Side-chain changes in a minibinder against Nocardia dihydrofolate reductase

The target is dihydrofolate reductase from Nocardia.

Target sequence: MRKVIAAFKISADGKYGGPDGYADWVESWPEDFGSWLTTQIDACVLGAEFYPLYEQYWSQVEAAPDEIHPFSGRMPTAEDVEWSGFAAKTPHYVVSKTLKSVTWPNTRILPDLDAVAAMKREPGKDIYLIGGPSIAGAAIDAGLVDELRLIVYPLIVGDGKPLFSSAARHAMQLHTIEQLPEGRLSMVYGIGQ

Starting binder sequence: SEGERALEVLERALQEIKEEAERDDSEEAAREILMRAMRLYQEMRKILEGDPELMEEMKRRMQEFFEYLRRKYPSFFAYLFHFF

Structure prediction before any mutation:
């Protein structure tokens, strides 16, 4: 059965964003996940609110890898370019009851998380659940997420957005833990059965 | 020219988006505004494909506008990289 994998960057006190809902401490490090994801997965799942920006971001990297990216204000890294090529040829699945069409030809709309459960029973590699945090929490509650990867930053945010503010309680099993540069921790958890 | 007229329309559209951004600091506004700016950028790239001088002028104007958006919504742009 295919695994569904979710990955997030959080503060030491469990926040993915500051008091206004944004994460002002996270720098983009696609190299943290790039070669692991491209060798392990063959499908991506994401929410409808997130998909349009995600599609525009990676389409721009693919179309203009030598230009400063409008979203980041930075040149794409080699890892960004690698991911853009992988994403362009990898199936993406947008979970929505209201979205009527998508632009990217490798993308399909799924009506609900039951459709994601059906995907897990088909042959294939693992499935990356990109996010956002709302669909990830719902997928965890539905018992669909098998692996949760966390990168923990050495920061207490205090008054900010909890990663899974509406999720039910779930026990997890620690699989690996690794110290990263800049005082960060990488943790991989298995979730339930 | 057709390209020069397109740049004038772009300038007006960007000014309208900027005024909207100044009135609304919310995450929802930032997301909608960024999507609109990106659609305008992609449309302008198509319109100006055959005119490299106007293409570069359009890119310069859009770069300045995205710099404004990043300054206006700094946490939102950092948040986007959290999930990409």
């Amino acid at each position: 059965m295919r695994k569904v994998i979710a990955a997030f960057k959080i503060s030491a006190d469990g926040k993915y964003g500051g008091p206004d809902g944004y994460a002002d401490w996270v720098e983009s490090w696609p190299e943290d996940f790039g070669s692991w994801l491209t060798t392990q997965i063959d499908a991506c799942v994401l929410g409808a609110e997130f998909y349009p920006l995600y599609e525009q971001y990676w389409s721009q990297v693919e179309a203009a890898p030598d230009e400063i990216h409008p979203f980041s204000g930075r040149m794409p890294t080699a890892e960004d370019v690698e991911w853009s090529g992988f994403a362009a040829k990898t199936p993406h699945y947008v979970v929505s009851k209201t979205l009527k069409s998508v632009t990217w030809p490798n993308t399909r709309i799924l009506p609900d998380l039951d459709a994601v459960a059906a995907m897990k029973r088909e042959p294939g590699k693992d499935i990356y659940l990109i996010g956002g945090p709302s669909i990830a929490g719902a997928a965890i509650d539905a018992g669909l997420v098998d692996e949760l990867r966390l990168i923990v930053y050495p920061l207490i945010v205090g008054d900010g957005k909890p990663l899974f503010s509406s999720a039910a309680r779930h026990a997890m099993q620690l699989h690996t833990i690794e110290q990263l540069p800049e005082g960060r921790l990488s943790m991989v958890y298995g979730i339930g059965q | 020219s057709e390209g020069e007229r397109a740049l004038e329309v772009l300038e007006r559209a960007l000014q309208e988006i900027k005024e909207e951004a100044e009135r609304d600091d919310s995450e929802e506004a930032a997301r909608e505004i960024l999507m609109r700016a990106m659609r305008l950028y992609q449309e302008m790239r198509k319109i100006l494909e055959g005119d490299p001088e106007l293409m570069e002028e359009m890119k310069r104007r859009m770069q300045e506008f995205f710099e404004y958006l990043r300054r206006k919504y700094p946490s939102f742009f950092a948040y986007l990289f959290h999930f990409f």

Every structure and outcome described here is computed, not measured.

(1) With Arg70Ala/Ser75Phe, affinity for the target is predicted to fall below that of the starting design. Binder Arg70, in helix 3, hydrogen bonds to the backbone of target Pro70 and lies against target Ser72 and Gly73, whereas alanine keeps no lasting contact. In helix 4, binder Ser75 rests on target Tyr22, but the larger phenylalanine only grazes target Asp20 and Gly21. Either change could be responsible, and the starting design remains the current lead.

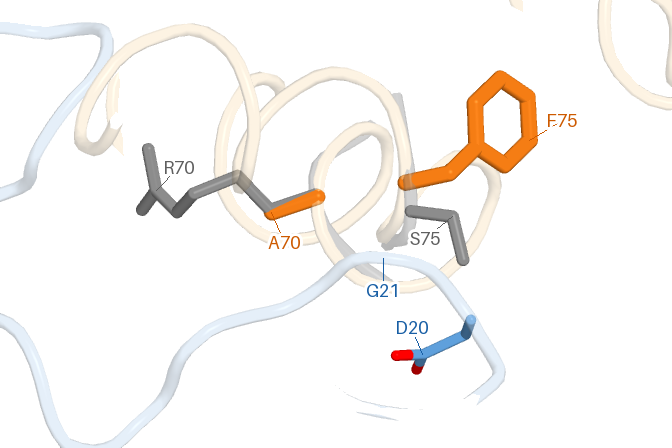
Arg70Ala/Ser75Phe with target Asp20 and Gly21, the old binder overlaid on the new pose, showing old side chains in gray, new ones in orange and target residues in blue. Only one of the repeated predictions is pictured each time, with dashes for its possible hydrogen bonds; the text follows the consensus of the predictions, so the two can differ.

(2) As long as Leu34Met is included, the binder is expected to outbind the current lead. Leucine at this helix 2 position touches target Leu53 and Phe71, while methionine keeps only Phe71. Elsewhere, binder Met38 reaches target Gln60, binder Tyr41 hydrogen bonds to target Glu67, and binder Phe76 meets target Phe71, although some packing on target Ser72 and Tyr16 is lost. The flexible, unbranched methionine may let its neighbors settle more comfortably. This variant becomes the current lead.

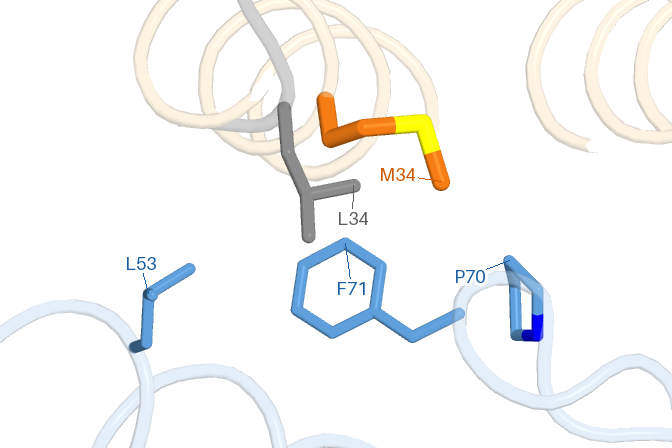
Leu34Met with target Leu53, Pro70 and Phe71.

(3) For Ala78Ser, the prediction is unchanged binding relative to the current lead. Binder Ala78, in helix 4, only brushes the target loop at Gly21 and Tyr22. Serine hydrogen bonds to the backbone of target Gly21, Tyr22 and Ala23 and packs against Tyr22. These bonds may merely repay the cost of taking polar groups out of water. The change is not kept.

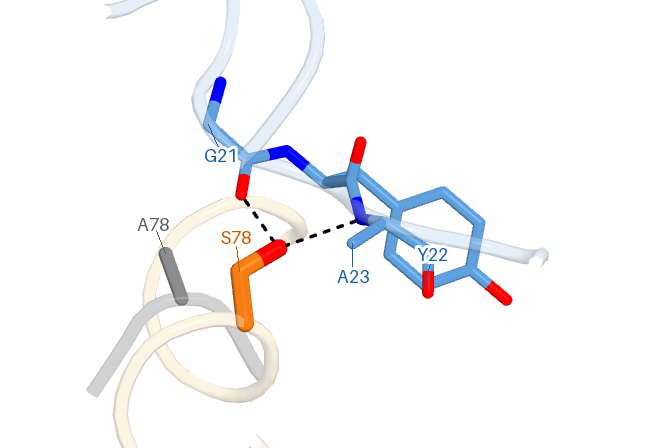
Ala78Ser with target Gly21, Tyr22 and Ala23.

(4) In the computed comparison, Met34Lys/Phe83Tyr weakens binding greatly. Binder position 34 trades its packing on target Phe71 for a hydrogen bond to the backbone of target Pro70. In helix 4, binder Phe83 contacts target Phe50, but tyrosine only skims target Tyr16, Gly132 and Pro133. The binder shifts, and its Arg31 loses a salt bridge with target Glu49. Both a charge and a ring hydroxyl could be awkward beside these aromatic residues, though their effects cannot be separated. Both changes are dropped.

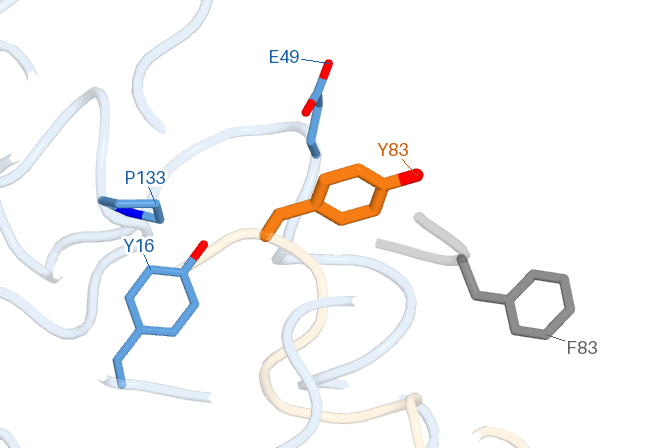
Phe83Tyr with target Tyr16, Glu49 and Pro133, the old binder overlaid on the new pose.

(5) Ala78His is predicted to be a wash against the current lead. Histidine replaces the faint contacts of alanine with packing on target Ala23. Together with the serine result, this suggests that binder position 78 accepts different side chains but gains little from extra contact with this loop. Alanine stays.

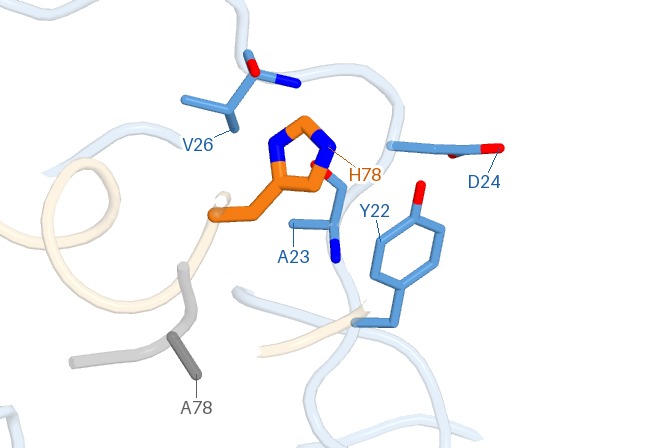
Ala78His with target Tyr22, Ala23, Asp24 and Val26, the old binder overlaid on the new pose.

(6) When Gln42Arg/Phe81Leu is introduced, the modelled complex is about as tight as that of the current lead. Binder Gln42, in helix 2, scarcely reaches target Gln60, whereas arginine forms a salt bridge with target Glu55 and a hydrogen bond to the backbone of target Gln56. In helix 4, binder Phe81 grazes target Trp29, while leucine packs against target Tyr57, Phe71 and Ser72. Binder Arg70, Phe76 and Leu80 all lose contacts, which may cancel these gains. Neither change is kept.

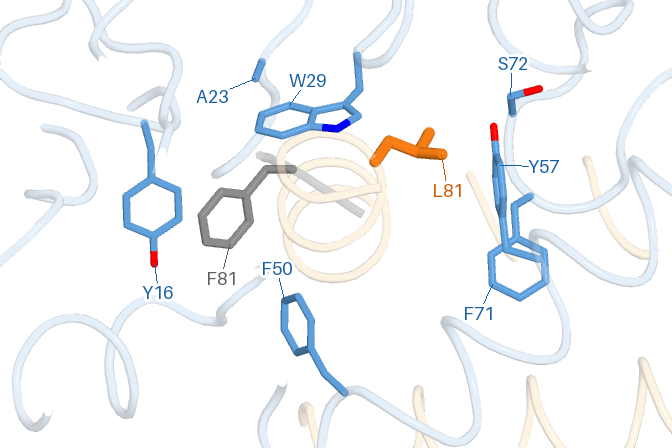
Phe81Leu with target residues including Trp29, Tyr57, Phe71 and Ser72.

(7) With His82Arg/Phe83Asn, affinity is predicted to rise above that of the current lead. Binder His82, in helix 4, packs against target Lys9 and Tyr16 and hydrogen bonds to their backbones, while arginine retains only the packing on Tyr16. Binder Asn83 keeps the contact that phenylalanine makes with target Phe50 and adds a backbone-to-backbone hydrogen bond with target Gly131. Binder Phe81 also reaches target Val26. The smaller residue at 83 may let the main chain approach the target, but neither change is tested alone. Both join Met34 in the new current lead.

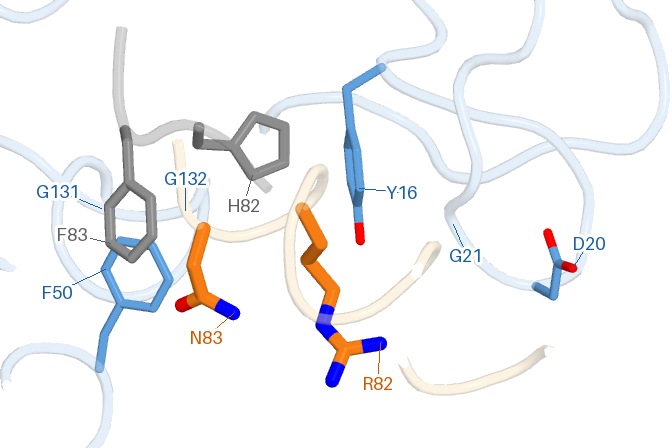
His82Arg/Phe83Asn with target residues including Tyr16, Phe50 and Gly131, the old binder overlaid on the new pose.

(8) As long as it carries Arg82Ser, the binder is expected to underperform the current lead. Serine gives up the packing on target Tyr16 and has only glancing contact with target Tyr22, Ala23 and Trp29. The backbone hydrogen bonds from binder Asn83 to target Gly131 and from binder Met35 to target Gln56 also disappear. The long arginine may help hold the end of helix 4 in place, and it is retained.

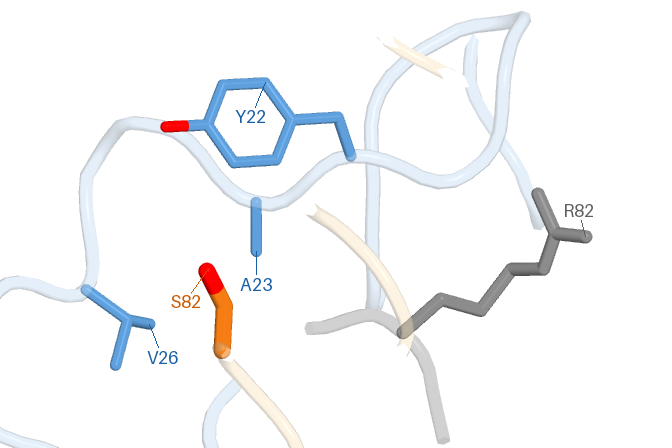
Arg82Ser with target Tyr22, Ala23 and Val26, the old binder overlaid on the new pose.

(9) For Leu80Ala/Phe84Leu, the prediction is much weaker binding than the current lead. Binder Leu80, in helix 4, rests on target Tyr57, whereas alanine just brushes target Leu53. The binder's terminal Phe84 sits in an aromatic pocket formed by target Trp29, Phe50, Tyr54, Tyr57 and Trp58, and leucine here misses the tryptophans. Binder Tyr79 also leaves target Phe50 and Leu53. Shrinking both side chains probably leaves this hydrophobic region underfilled, and neither change is kept.

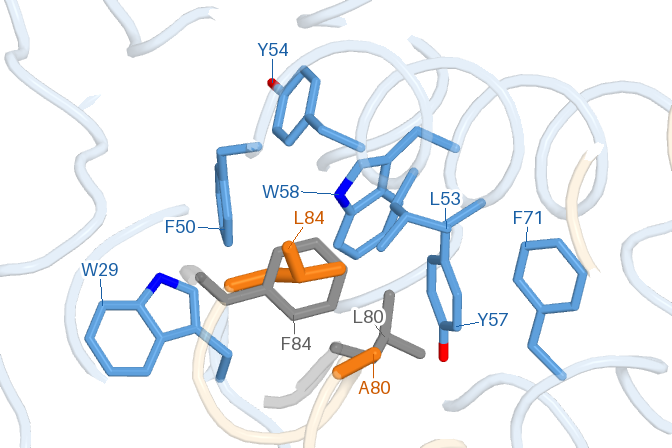
Leu80Ala/Phe84Leu with target residues including Trp29, Phe50, Tyr54, Tyr57 and Trp58.

(10) Gln42Arg on its own is computed to weaken binding relative to the current lead. Arginine again exchanges a marginal contact with target Gln60 for bonds to target Glu55 and Gln56. This time the pose shifts, separating binder Phe76 from target Phe71 and binder Phe77 from target Tyr22, and breaking the hydrogen bond between binder Met35 and target Gln56. The rearrangement may cost more than the new contacts return. Variant 6 differs at binder positions 81 to 83, so its neutral result cannot be credited to Leu81 alone. Glutamine stays.

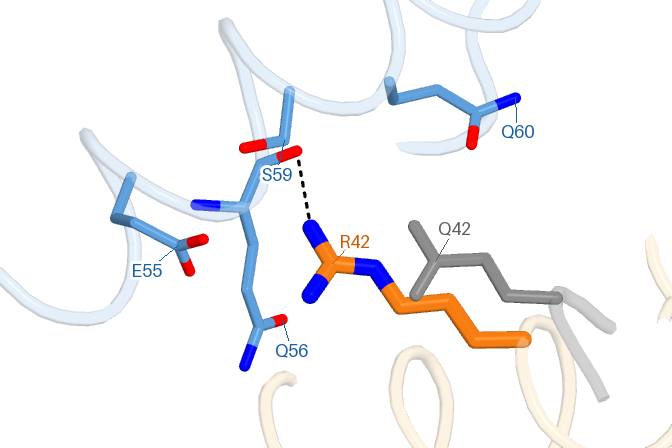
Gln42Arg with target Glu55, Gln56, Ser59 and Gln60.

(11) Ala78Ser/Tyr79Glu is predicted to be a large setback. In the current lead, binder Ala78 lies against target Asp20 and Tyr22, and serine stays on that loop with a hydrogen bond to the Asp20 backbone. Binder Tyr79 covers target Phe50 and Leu53, but glutamate keeps only Leu53, and the bond to target Gly131 is lost. Since Ala78Ser is neutral on an earlier lead, the likelier cause is the replacement of a ring by a charge on a hydrophobic surface. Neither change is carried forward.

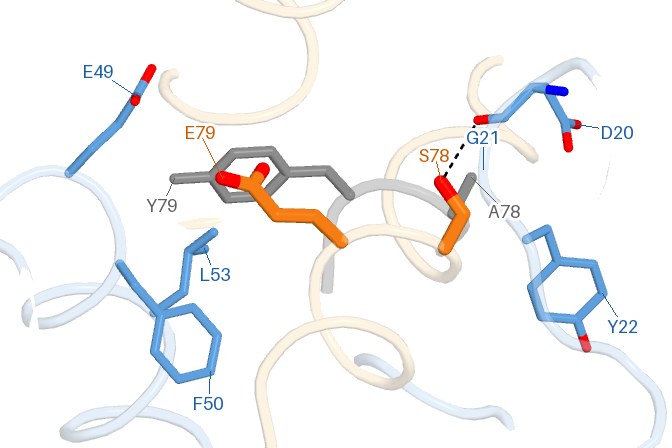
Ala78Ser/Tyr79Glu with target residues including Asp20, Tyr22, Phe50 and Leu53.

(12) When Phe84Leu is introduced alone, the modelled complex is weaker than that of the current lead. Leucine reaches most of the aromatic pocket and gains a backbone hydrogen bond to target Trp29, but it loses target Tyr54, and binder Asn83 no longer bonds to target Gly131. A flat ring appears to fit among these aromatic side chains better than a smaller, branched group. The larger drop in variant 9 suggests that binder Leu80 contributes as well. Phenylalanine stays.

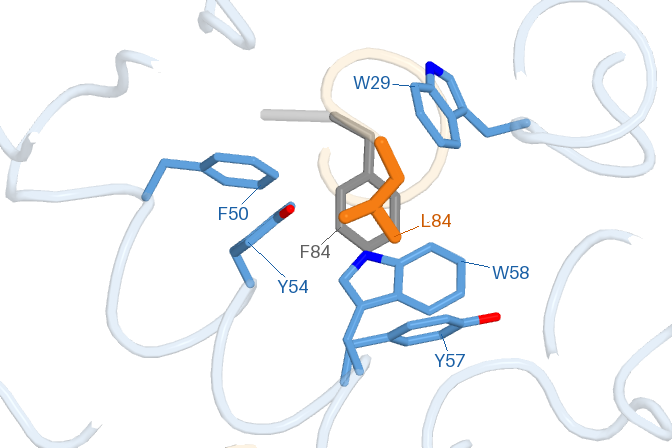
Phe84Leu with target Trp29, Phe50, Tyr54, Tyr57 and Trp58.

(13) With Ser75Gly, affinity is predicted to decrease relative to the current lead. Neither residue at binder position 75 holds a stable contact with the target, so direct contacts do not explain the result. Glycine tends to destabilize helices and may loosen helix 4, which would fit the loss of the distant bond between binder Asn83 and target Gly131. Serine is retained.

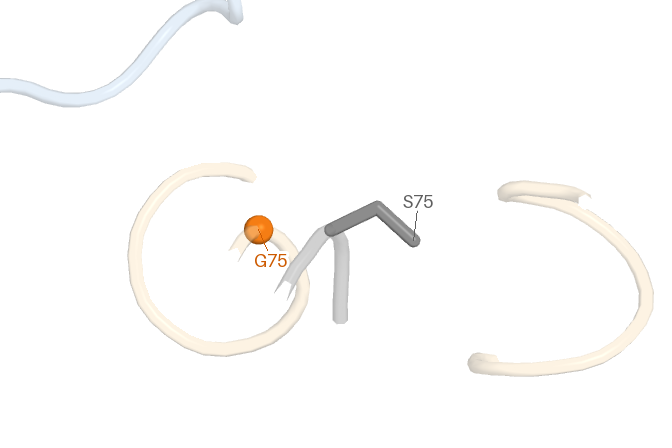
Ser75Gly, with no target residue near enough to be drawn.

(14) As long as Ser75Gly/Phe84Leu is included, the binder is expected to fall short of the current lead. Binder Gly75 only grazes target Tyr22, and binder Leu84 keeps just Trp29 and Phe50 of the target pocket. The bond to target Gly131 is again absent. Each change is unfavorable alone, and combining them brings no rescue, so the current lead stands.

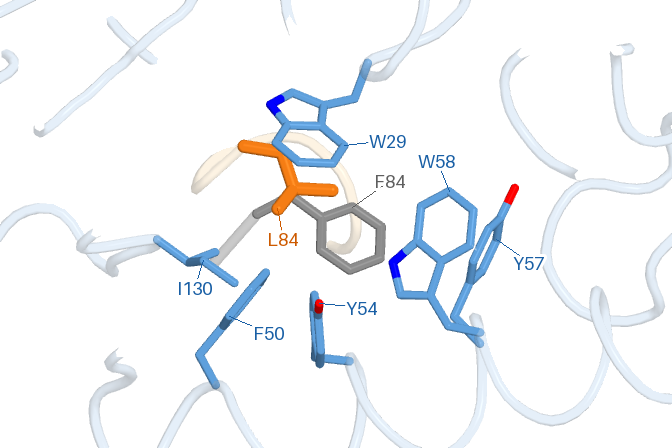
Phe84Leu with target Trp29, Phe50, Tyr54, Tyr57, Trp58 and Ile130.

(15) For Arg82Leu, the prediction is weakened binding relative to the current lead. Leucine packs against target Tyr16 as arginine does, yet binder Phe77 leaves target Arg74, binder Tyr79 leaves target Leu53, and the bond to target Gly131 breaks. Touching target Tyr16 therefore seems insufficient, and the length or charged tip of arginine may matter. The change is not kept.

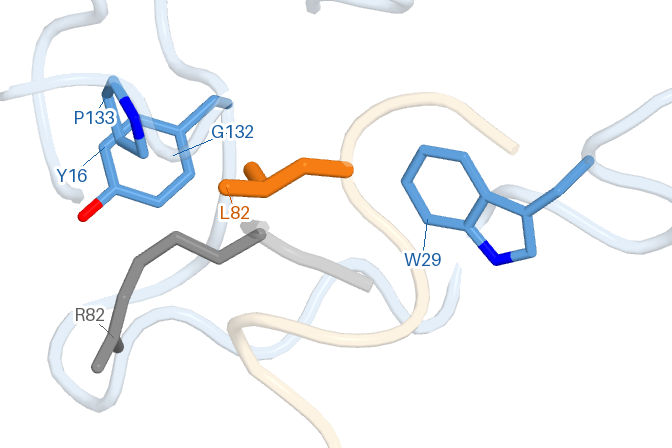
Arg82Leu with target Tyr16, Trp29, Gly132 and Pro133, the old binder overlaid on the new pose.

(16) In the computed comparison, Asn83His/Phe84Leu binds less well than the current lead. Binder His83 keeps target Phe50 and adds target Phe8, Ile130 and Pro133, but lacks the backbone bond to target Gly131. Binder Leu84 loses target Trp29 and Tyr57. Because Phe84Leu is unfavorable by itself, the effect of histidine is unresolved, except that its broader packing does not make up the deficit. Neither change is kept.

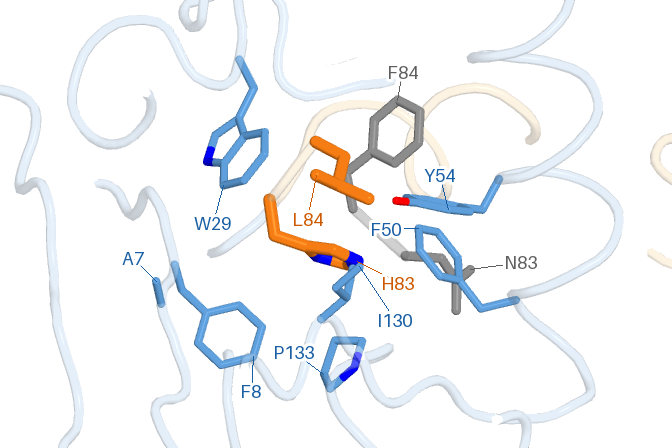
Asn83His/Phe84Leu with target residues including Phe8, Trp29, Phe50, Ile130 and Pro133.

The best design overall is variant 7, which carries Leu34Met/His82Arg/Phe83Asn. It is predicted to bind better than the starting design, and its interface is modelled with confidence.

Final binder sequence: SEGERALEVLERALQEIKEEAERDDSEEAAREIMMRAMRLYQEMRKILEGDPELMEEMKRRMQEFFEYLRRKYPSFFAYLFRNF

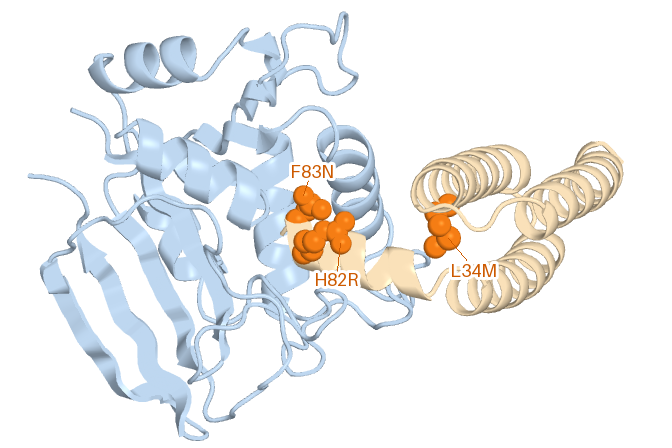
The whole final complex, with the target in pale blue, the binder in pale orange and the side chains that differ from the start as orange spheres.

The predictions favor a binder whose C-terminal end fills the target's aromatic pocket: phenylalanine at binder position 84, supported by leucine at 80 on target Tyr57 and tyrosine at 79 on target Phe50 and Leu53. They also favor arginine at 82, against target Tyr16, paired with asparagine at 83, whose backbone bond to target Gly131 disappears in most of the later variants predicted to bind more weakly. In helix 2, methionine is preferred to leucine at 34, beside target Phe71. Binder Met35, Met38 and Arg70 add contacts on the target's Gln56 helix and Pro70 loop, while binder Arg31 and Lys59 form salt bridges with target Glu49 and Glu67, although none of these is varied alone. Binder position 78 tolerates alanine, serine or histidine.

The predictions disfavor smaller side chains in the pocket, glycine at binder position 75, serine or leucine at 82 and, on the evidence of paired changes, lysine at 34 or glutamate at 79. Added polar contacts from positions 42 and 78 bring no predicted gain, and are best avoided where they displace existing packing.